The target is a bacterial YCII-related domain-containing protein.

Target sequence: MPSHPVYVVTLRFADKSRAPAHMADHNAWLQRGFEEGVFLLSGSLQPNAGGVIIAHGLARAALETRLTEDPFVSHGVVTTDIAEIAAGRTDPRLAFLTA

Starting antibody Fv: VH: EVQLVESGGGLVQPGGSLRLSCAASGFTLKKFIMNWVRQAPGKGLEWVGEIVYSGGTTTTHYAESVKGRFTISRDDSKNSLYLQMNSLKTEDTAVYYCARLGVYSFLYDDDDELKAPWGQGTTVTVSS VL: DIVMTQTPLSLSVTPGQPASISCKSSQSLLLSFGSFALNWVLQKPGQSPQRLIYEASNRDSGVPDRFSGSGSGTDFTLKISRVEAEDVGVYYCMQSVSYITFGQGTKLEIK

Backbone model:
Amino acid sequence: MPSHPVYVVTLRFADKSRAPAHMADHNAWLQRGFEEGVFLLSGSLQPNAGGVIIAHGLARAALETRLTEDPFVSHGVVTTDIAEIAAGRTDPRLAFLTA
Amino acid sequence: EVQLVESGGGLVQPGGSLRLSCAASGFTLKKFIMNWVRQAPGKGLEWVGEIVYSGGTTTTHYAESVKGRFTISRDDSKNSLYLQMNSLKTEDTAVYYCARLGVYSFLYDDDDELKAPWGQGTTVTVSS
Amino acid sequence: DIVMTQTPLSLSVTPGQPASISCKSSQSLLLSFGSFALNWVLQKPGQSPQRLIYEASNRDSGVPDRFSGSGSGTDFTLKISRVEAEDVGVYYCMQSVSYITFGQGTKLEIK
Repeated sequence: MPSHPVYVVTLRFADKSRAPAHMADHNAWLQRGFEEGVFLLSGSLQPNAGGVIIAHGLARAALETRLTEDPFVSHGVVTTDIAEIAAGRTDPRLAFLTA
Repeated sequence: EVQLVESGGGLVQPGGSLRLSCAASGFTLKKFIMNWVRQAPGKGLEWVGEIVYSGGTTTTHYAESVKGRFTISRDDSKNSLYLQMNSLKTEDTAVYYCARLGVYSFLYDDDDELKAPWGQGTTVTVSS
Repeated sequence: DIVMTQTPLSLSVTPGQPASISCKSSQSLLLSFGSFALNWVLQKPGQSPQRLIYEASNRDSGVPDRFSGSGSGTDFTLKISRVEAEDVGVYYCMQSVSYITFGQGTKLEIK
């Protein structure tokens, strides 16, 4: 089974004013990514500059499709950027990223 | 001085209807997710529903216990929130509050925008 | 459907002593942009509810610093370092990740 890259997805605000109406559905989308094991971490870009998701275990095209399903993306709250990492050296706790 | 003031509570028979009002001052309701919360006598707080405006669209969401019977609306010209309650049951007896609950620091930079005002409440009694 | 579970449901405290209230959620309360959507609300006798703590650990303006919130993920705690008579009331935790859910409430009394 081929190893997948590690992805760093940056979410930057395009229109914060649209966030309140889509907050619950966005959070549900995020939760599903964690439940399915494709999201490993999410957090904020400090200070208040947007969000980051670390993803692994899927092809880039599948990640791109998943991102289009994010209500924050589809309703213009954020834009996304994907940095694709060929994982090389890891701490032993993250060895699964290089398998 | 952000404030919310509820009105319109009263005594109503089961199956009846009642409309509650919530007047906001010191902020524009349309900018925030607005909520109705109720508290039955001697009980805890129970969320009733929300109304939110974004991108030219108003959406509402309701607790399962009131879905189909209660409707939240907003009148922007009066900066007021409404709860239309139909097919009332004795279980709907409560103090009803309007409140700004879903405040998120990443959306707002202003101390006034981070406030979470609650109204004083208006009492609804549903009994024969 | 995020369930919020508070413990204890009732607490009787000697003035000047600490108090601690636990809140557990059925799902993580982490928001995409870094904070936990967990709030603590106090309802004093005969009054409307008022928020004390937002985003797990930030005190609202005017809230004494003897109140502190902590926790992450699904486990959150409100602490009062020294309980005073005016602290009596019912304390609720509240999530705002998926609409709104309150805990059952914790009644704080002075013994």

All structures and binding changes described here were predicted by computation, not observed in experiments.

With S98Y in the light chain (LC; each chain is numbered sequentially), the complex was predicted to be more stable. LC Ser98, in CDR-L3, had only grazed the target's Ala24, whereas tyrosine lay against both Ala24 and Ala28. These small helical residues probably left room for a broad ring. This variant became the parent, the design on which further mutations were made.

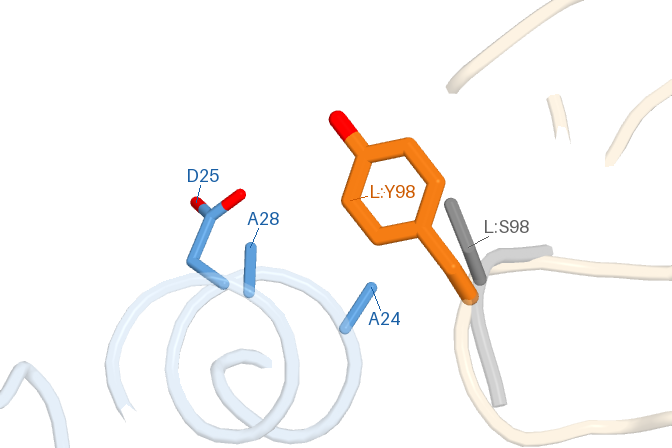
LC S98Y near target Ala24, Asp25 and Ala28, with the old side chain in gray, the new one in orange and target residues in blue. In every panel, a dashed line is a polar contact in that particular model; the text goes by what most predictions agree on, which may be fewer bonds.

The modelled complex bearing heavy-chain (HC) V52W + LC Q27N was far looser than the parent's. HC Val52 in CDR-H2 had rested on target Pro20 and Ala21, and LC Gln27 in CDR-L1 on target Gln31. No reliable pose emerged. Tryptophan may have been too bulky or asparagine too short, but their effects could not be separated.

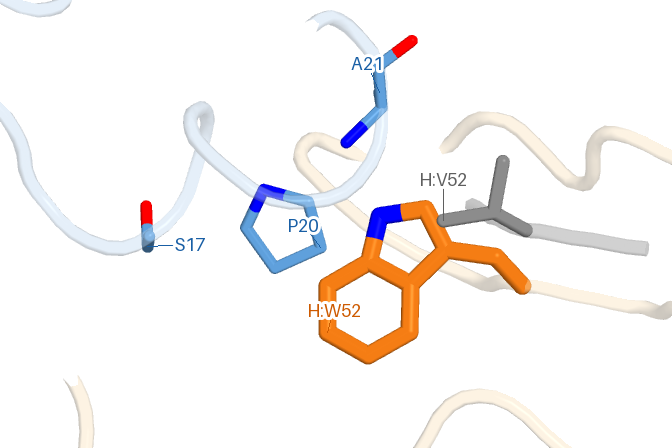
HC V52W near target Ser17, Pro20 and Ala21.

The computation for LC S32Y gave much weaker binding. The small CDR-L1 serine had hydrogen-bonded to target His26, and with tyrosine the binder could not be placed with confidence. A long, rigid side chain probably could not reproduce that close polar contact.

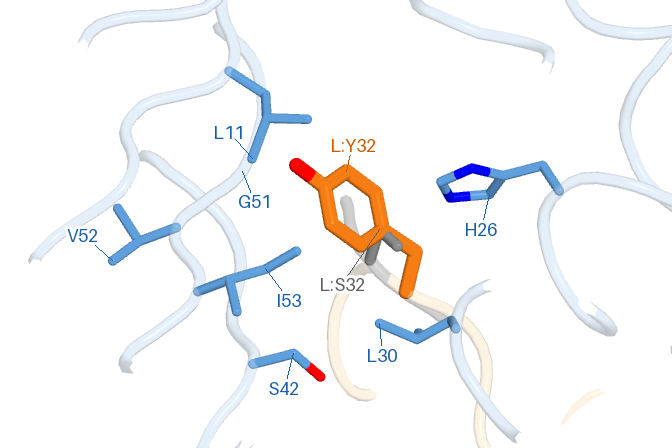
LC S32Y among target Leu11, His26, Leu30 and Ser42.

For the HC F106W variant, predicted binding was about the same, and the parent stayed. Tryptophan kept this CDR-H3 position's contacts with target Phe13 and Met23 and its backbone hydrogen bond to Lys16, while also reaching Ala19 and Phe72. However, HC Leu107 lost target Ala19 and Met23, and LC Phe33 lost target Leu11, so gains and losses may have cancelled.

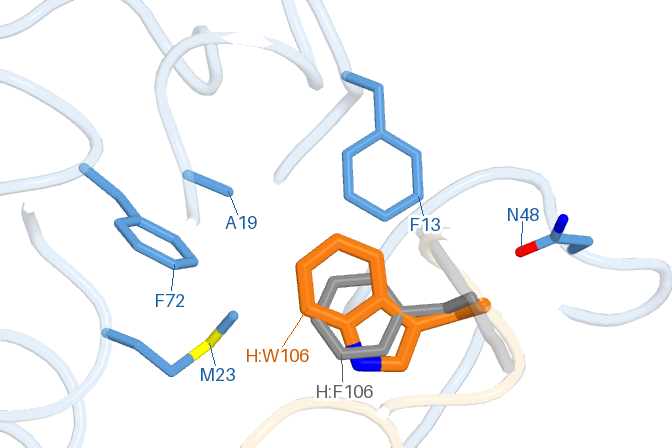
HC F106W among target Phe13, Ala19, Met23 and Phe72.

Given LC Y98N, the variant was expected to fall short of the parent. Asparagine only skimmed target Ala24, where tyrosine had covered both alanines, and HC Leu107 lost touch with target Met23. A short polar side chain seemed a poor substitute for the ring.

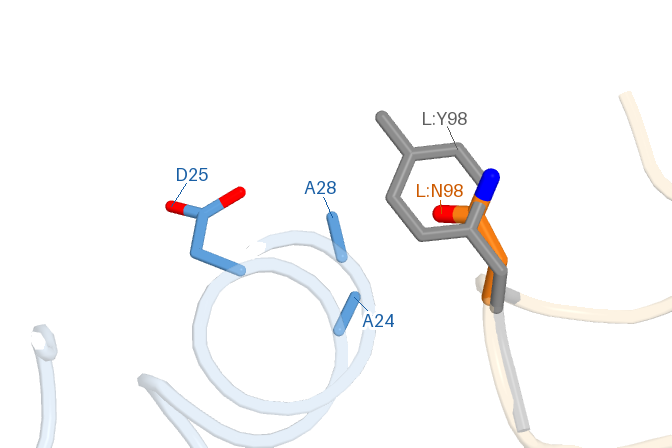
LC Y98N beside target Ala24, Asp25 and Ala28.

When the binder carried LC F33Y, the complex was predicted to form far less readily. The CDR-L1 phenylalanine had nestled among target Leu11, Phe13, Gly50, Gly51, Phe72 and Val78. Tyrosine gave no dependable pose, perhaps because this nonpolar pocket could not accommodate its hydroxyl.

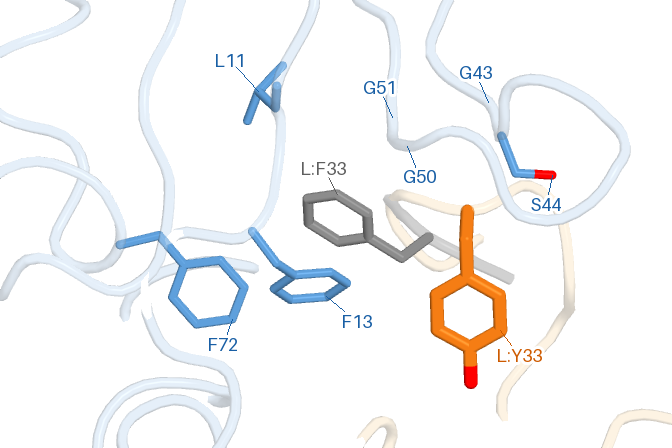
LC F33Y laid onto the parent's pose, among target Leu11, Phe13, Gly50, Gly51 and Phe72.

With LC Y99L, the modelled complex was much less stable. The CDR-L3 tyrosine had leaned on target Ala24, and leucine left the binder's placement uncertain. Hydrophobicity alone was apparently not enough here.

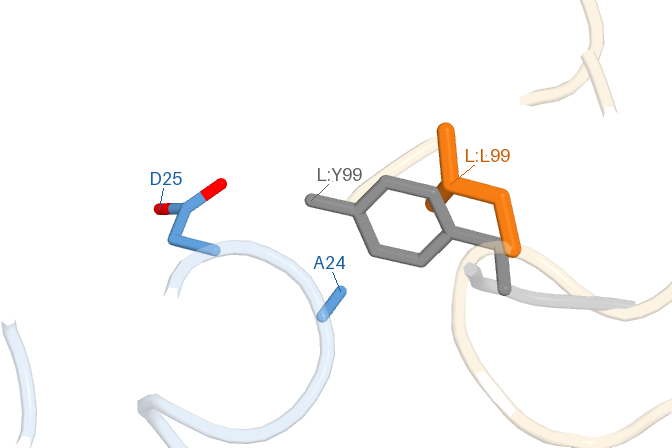
LC Y99L laid onto the parent's pose, beside target Ala24 and Asp25.

The complex bearing LC Y99I was predicted to be far looser than the parent's. Isoleucine also yielded no trustworthy pose. Both aliphatic replacements pointed to a need for tyrosine's ring or hydroxyl, although its contact with target Ala24 hardly explained so large a penalty.

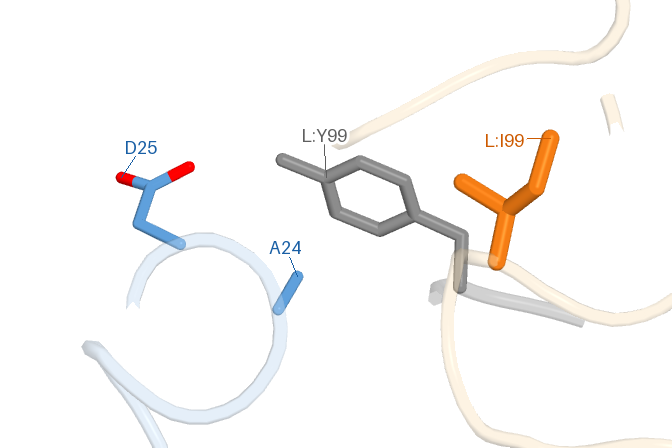
LC Y99I beside target Ala24 and Asp25.

Computed binding for LC Y98M was weaker. The pose shifted, leaving methionine brushing target Arg18 instead of covering Ala24 and Ala28. HC Ser54, HC Leu107 and LC Gln27 lost their respective contacts with target Ala21, Met23 and Gln31. A flexible chain may have been less able than a ring to hold the binder in place.

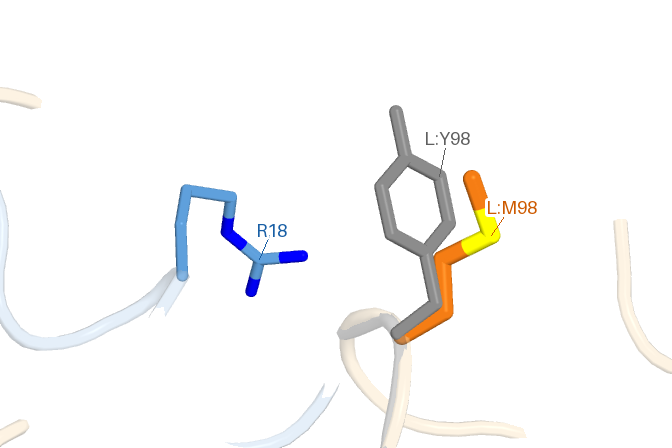
LC Y98M near target Arg18, with the parent laid onto the new pose.

For the HC L107Y variant, predicted binding was worse. The CDR-H3 leucine had touched target Ala19, Pro20 and Met23, and tyrosine traded Met23 for Lys16. LC Leu30 gained a contact with target Phe34, but LC Gln27 lost target Gln31 and LC Phe33 lost target Val78, suggesting that the bulkier side chain disturbed the wider fit.

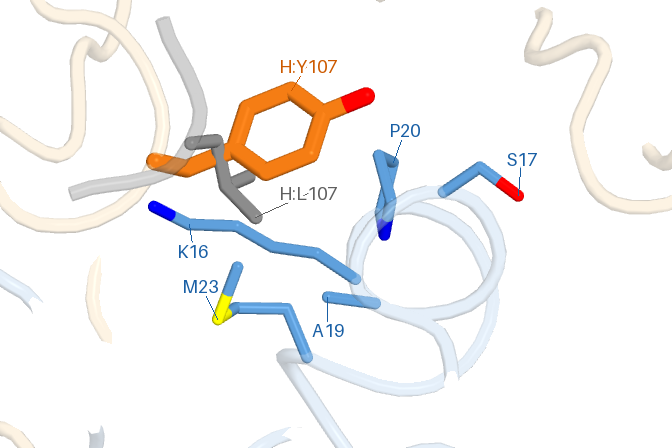
HC L107Y among target Lys16, Ala19, Pro20 and Met23.

Given HC S54D + LC V97Y, the variant was expected to surpass the parent in binding the target. In CDR-H2, HC Ser54 had touched target Ala21 and hydrogen-bonded to the backbone of Arg18. Aspartate made a salt bridge and a backbone hydrogen bond with that arginine, plus a hydrogen bond to target His22. In CDR-L3, LC Tyr97 kept valine's packing and backbone hydrogen bond with target Asn27 and added a bond to that residue's backbone. Either mutation could have driven the gain, and both were carried into the new parent.

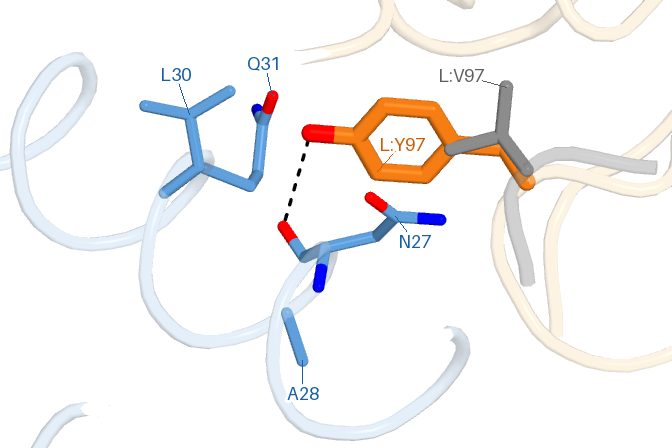
LC V97Y near target Asn27, Ala28, Leu30 and Gln31.

When the binder took on HC D54L + LC Q27N, the complex was predicted to form much less readily. HC Leu54 touched target Ala21 but gave up the bonds to Arg18 and His22. LC Asn27 scarcely reached target Gln31, to which glutamine had hydrogen-bonded, and HC Val52 lost target Pro20. These losses apparently outweighed a new backbone bond between LC Ser32 and target Gly43.

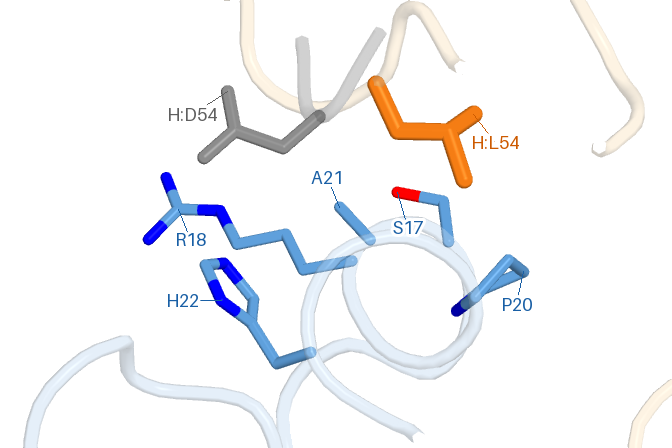
HC D54L near target Arg18, Ala21 and His22.

With LC S32H + F33M, the computed complex was less stable. LC His32 kept a hydrogen bond to target His26, added others involving Ser42, Gly43 and Val52, and packed more widely. LC Met33 retained target Phe13, Gly50 and Gly51 but exchanged Phe72 for Ser44. The richer contacts did not explain the decline; burying histidine or losing the phenyl ring may have been costly.

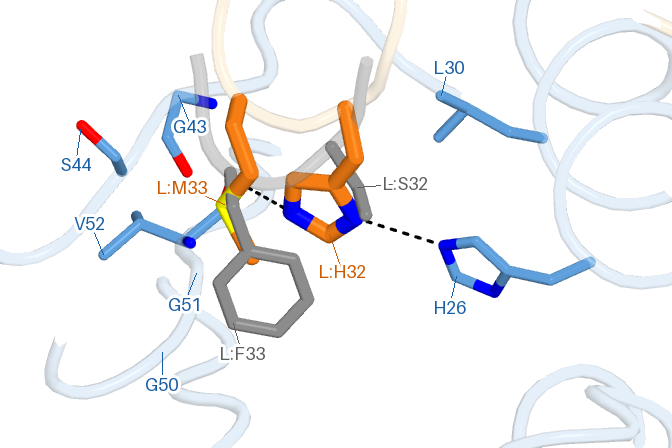
LC S32H + F33M among target His26, Gly43, Ser44, Gly50, Gly51 and Val52.

The complex bearing HC Y104F + LC Y97L was predicted to be far looser than the parent's. HC Phe104 in CDR-H3 still met target Met23. LC Leu97 stayed against target Asn27 but lacked tyrosine's extra hydrogen bond, and HC Leu107 lost target Lys16. These modest changes did not fully account for the drop, and neither mutation could be singled out.

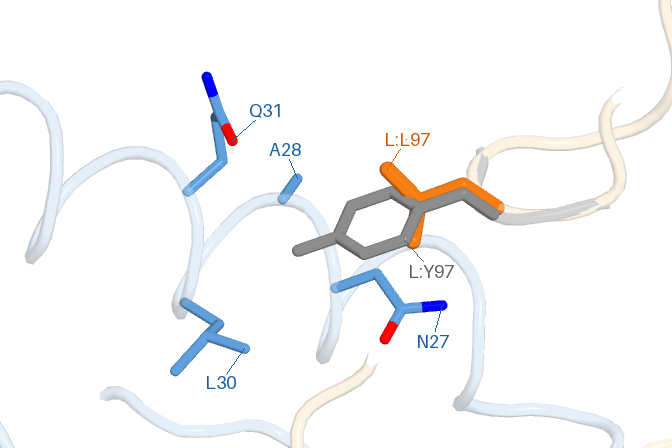
LC Y97L near target Asn27, Ala28, Leu30 and Gln31.

The computation for LC L30F gave tighter binding. The CDR-L1 leucine had made only glancing contact with the target's Leu30 and Ser42, whereas phenylalanine settled against target Ser42 and Gly43. A flat ring plausibly suited a strand where glycine leaves the backbone accessible. This variant became the parent.

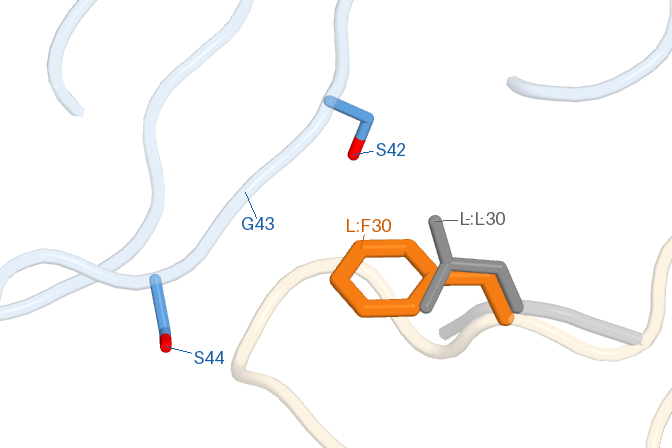
LC L30F beside target Ser42, Gly43 and Ser44.

For the LC G34S variant, modelled binding was worse. Both residues at this CDR-L1 position only grazed target Ser44, but LC Ser32 lost its packing against target His26, and HC Leu107 lost target Met23. Glycine may have allowed a loop shape that serine strained.

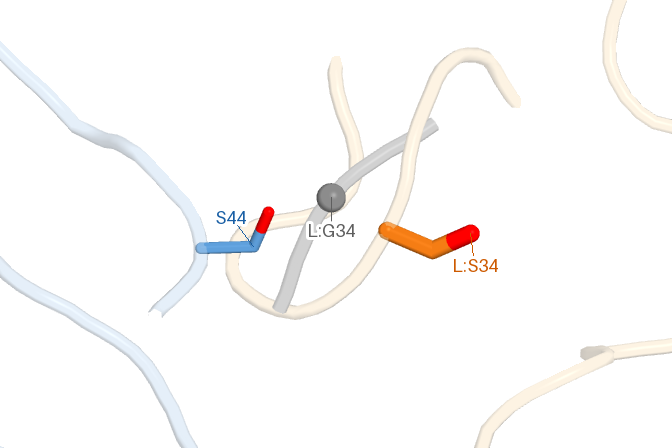
LC G34S beside target Ser44.

Given HC D54N, binding was expected to fall short of the parent's. Asparagine is about aspartate's size but uncharged, and it lost the salt bridge and hydrogen bonds, merely skimming target Arg18, Ala21 and His22. HC Leu107 also lost target Met23, and LC Gln27 its hydrogen bond to target Gln31. This suggested that the negative charge mattered.

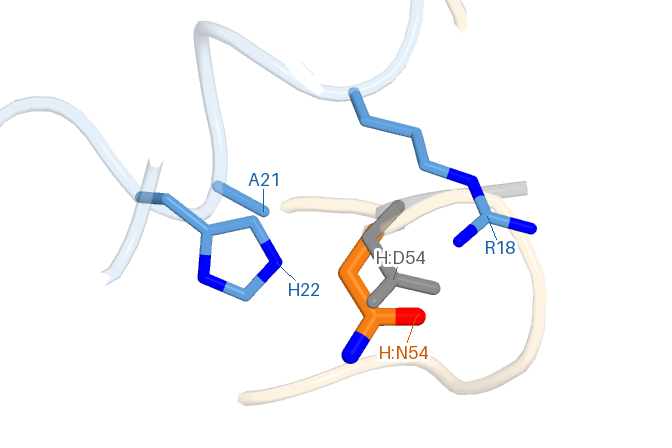
HC D54N near target Arg18, Ala21 and His22.

The best design overall combined HC S54D with LC L30F + V97Y + S98Y and was predicted to bind far better than the starting Fv.

Its sequence: VH: EVQLVESGGGLVQPGGSLRLSCAASGFTLKKFIMNWVRQAPGKGLEWVGEIVYDGGTTTTHYAESVKGRFTISRDDSKNSLYLQMNSLKTEDTAVYYCARLGVYSFLYDDDDELKAPWGQGTTVTVSS VL: DIVMTQTPLSLSVTPGQPASISCKSSQSLFLSFGSFALNWVLQKPGQSPQRLIYEASNRDSGVPDRFSGSGSGTDFTLKISRVEAEDVGVYYCMQSYYYITFGQGTKLEIK

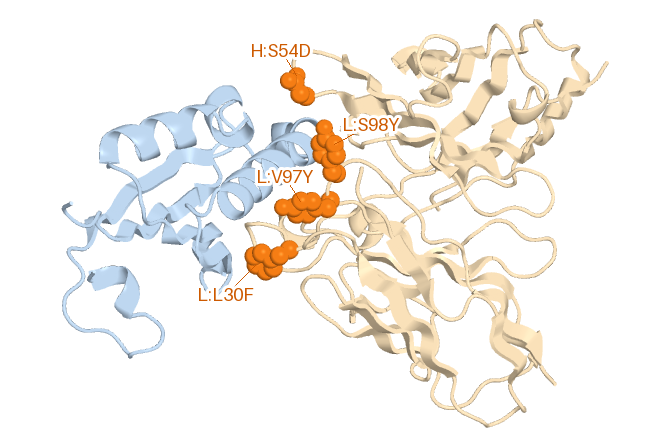
The whole final complex, with the target in pale blue, the binder in pale orange and side chains that differ from the start as orange spheres.

Against this target, the predictions favored an aromatic-rich light chain: LC Phe33 in the pocket lined by target Leu11, Phe13 and Phe72, LC Phe30 on the strand at target Ser42 and Gly43, and LC Tyr97, Tyr98 and Tyr99 along the target helix from Ala24 to Ala28. HC Tyr104, Phe106 and Leu107 covered the area around target Met23, with tryptophan tolerated at HC position 106, while HC Ile33 and Val52 met target Pro20 and Ala21. The preferred polar partners were HC Asp54 for target Arg18 and His22, LC Ser32 for target His26, and LC Gln27 for target Gln31.

The predictions argued against removing the charge of HC Asp54, adding a hydroxyl to LC Phe33, replacing LC Tyr98 or Tyr99 with nonaromatic residues, or enlarging LC Ser32, LC Gly34 or HC Leu107.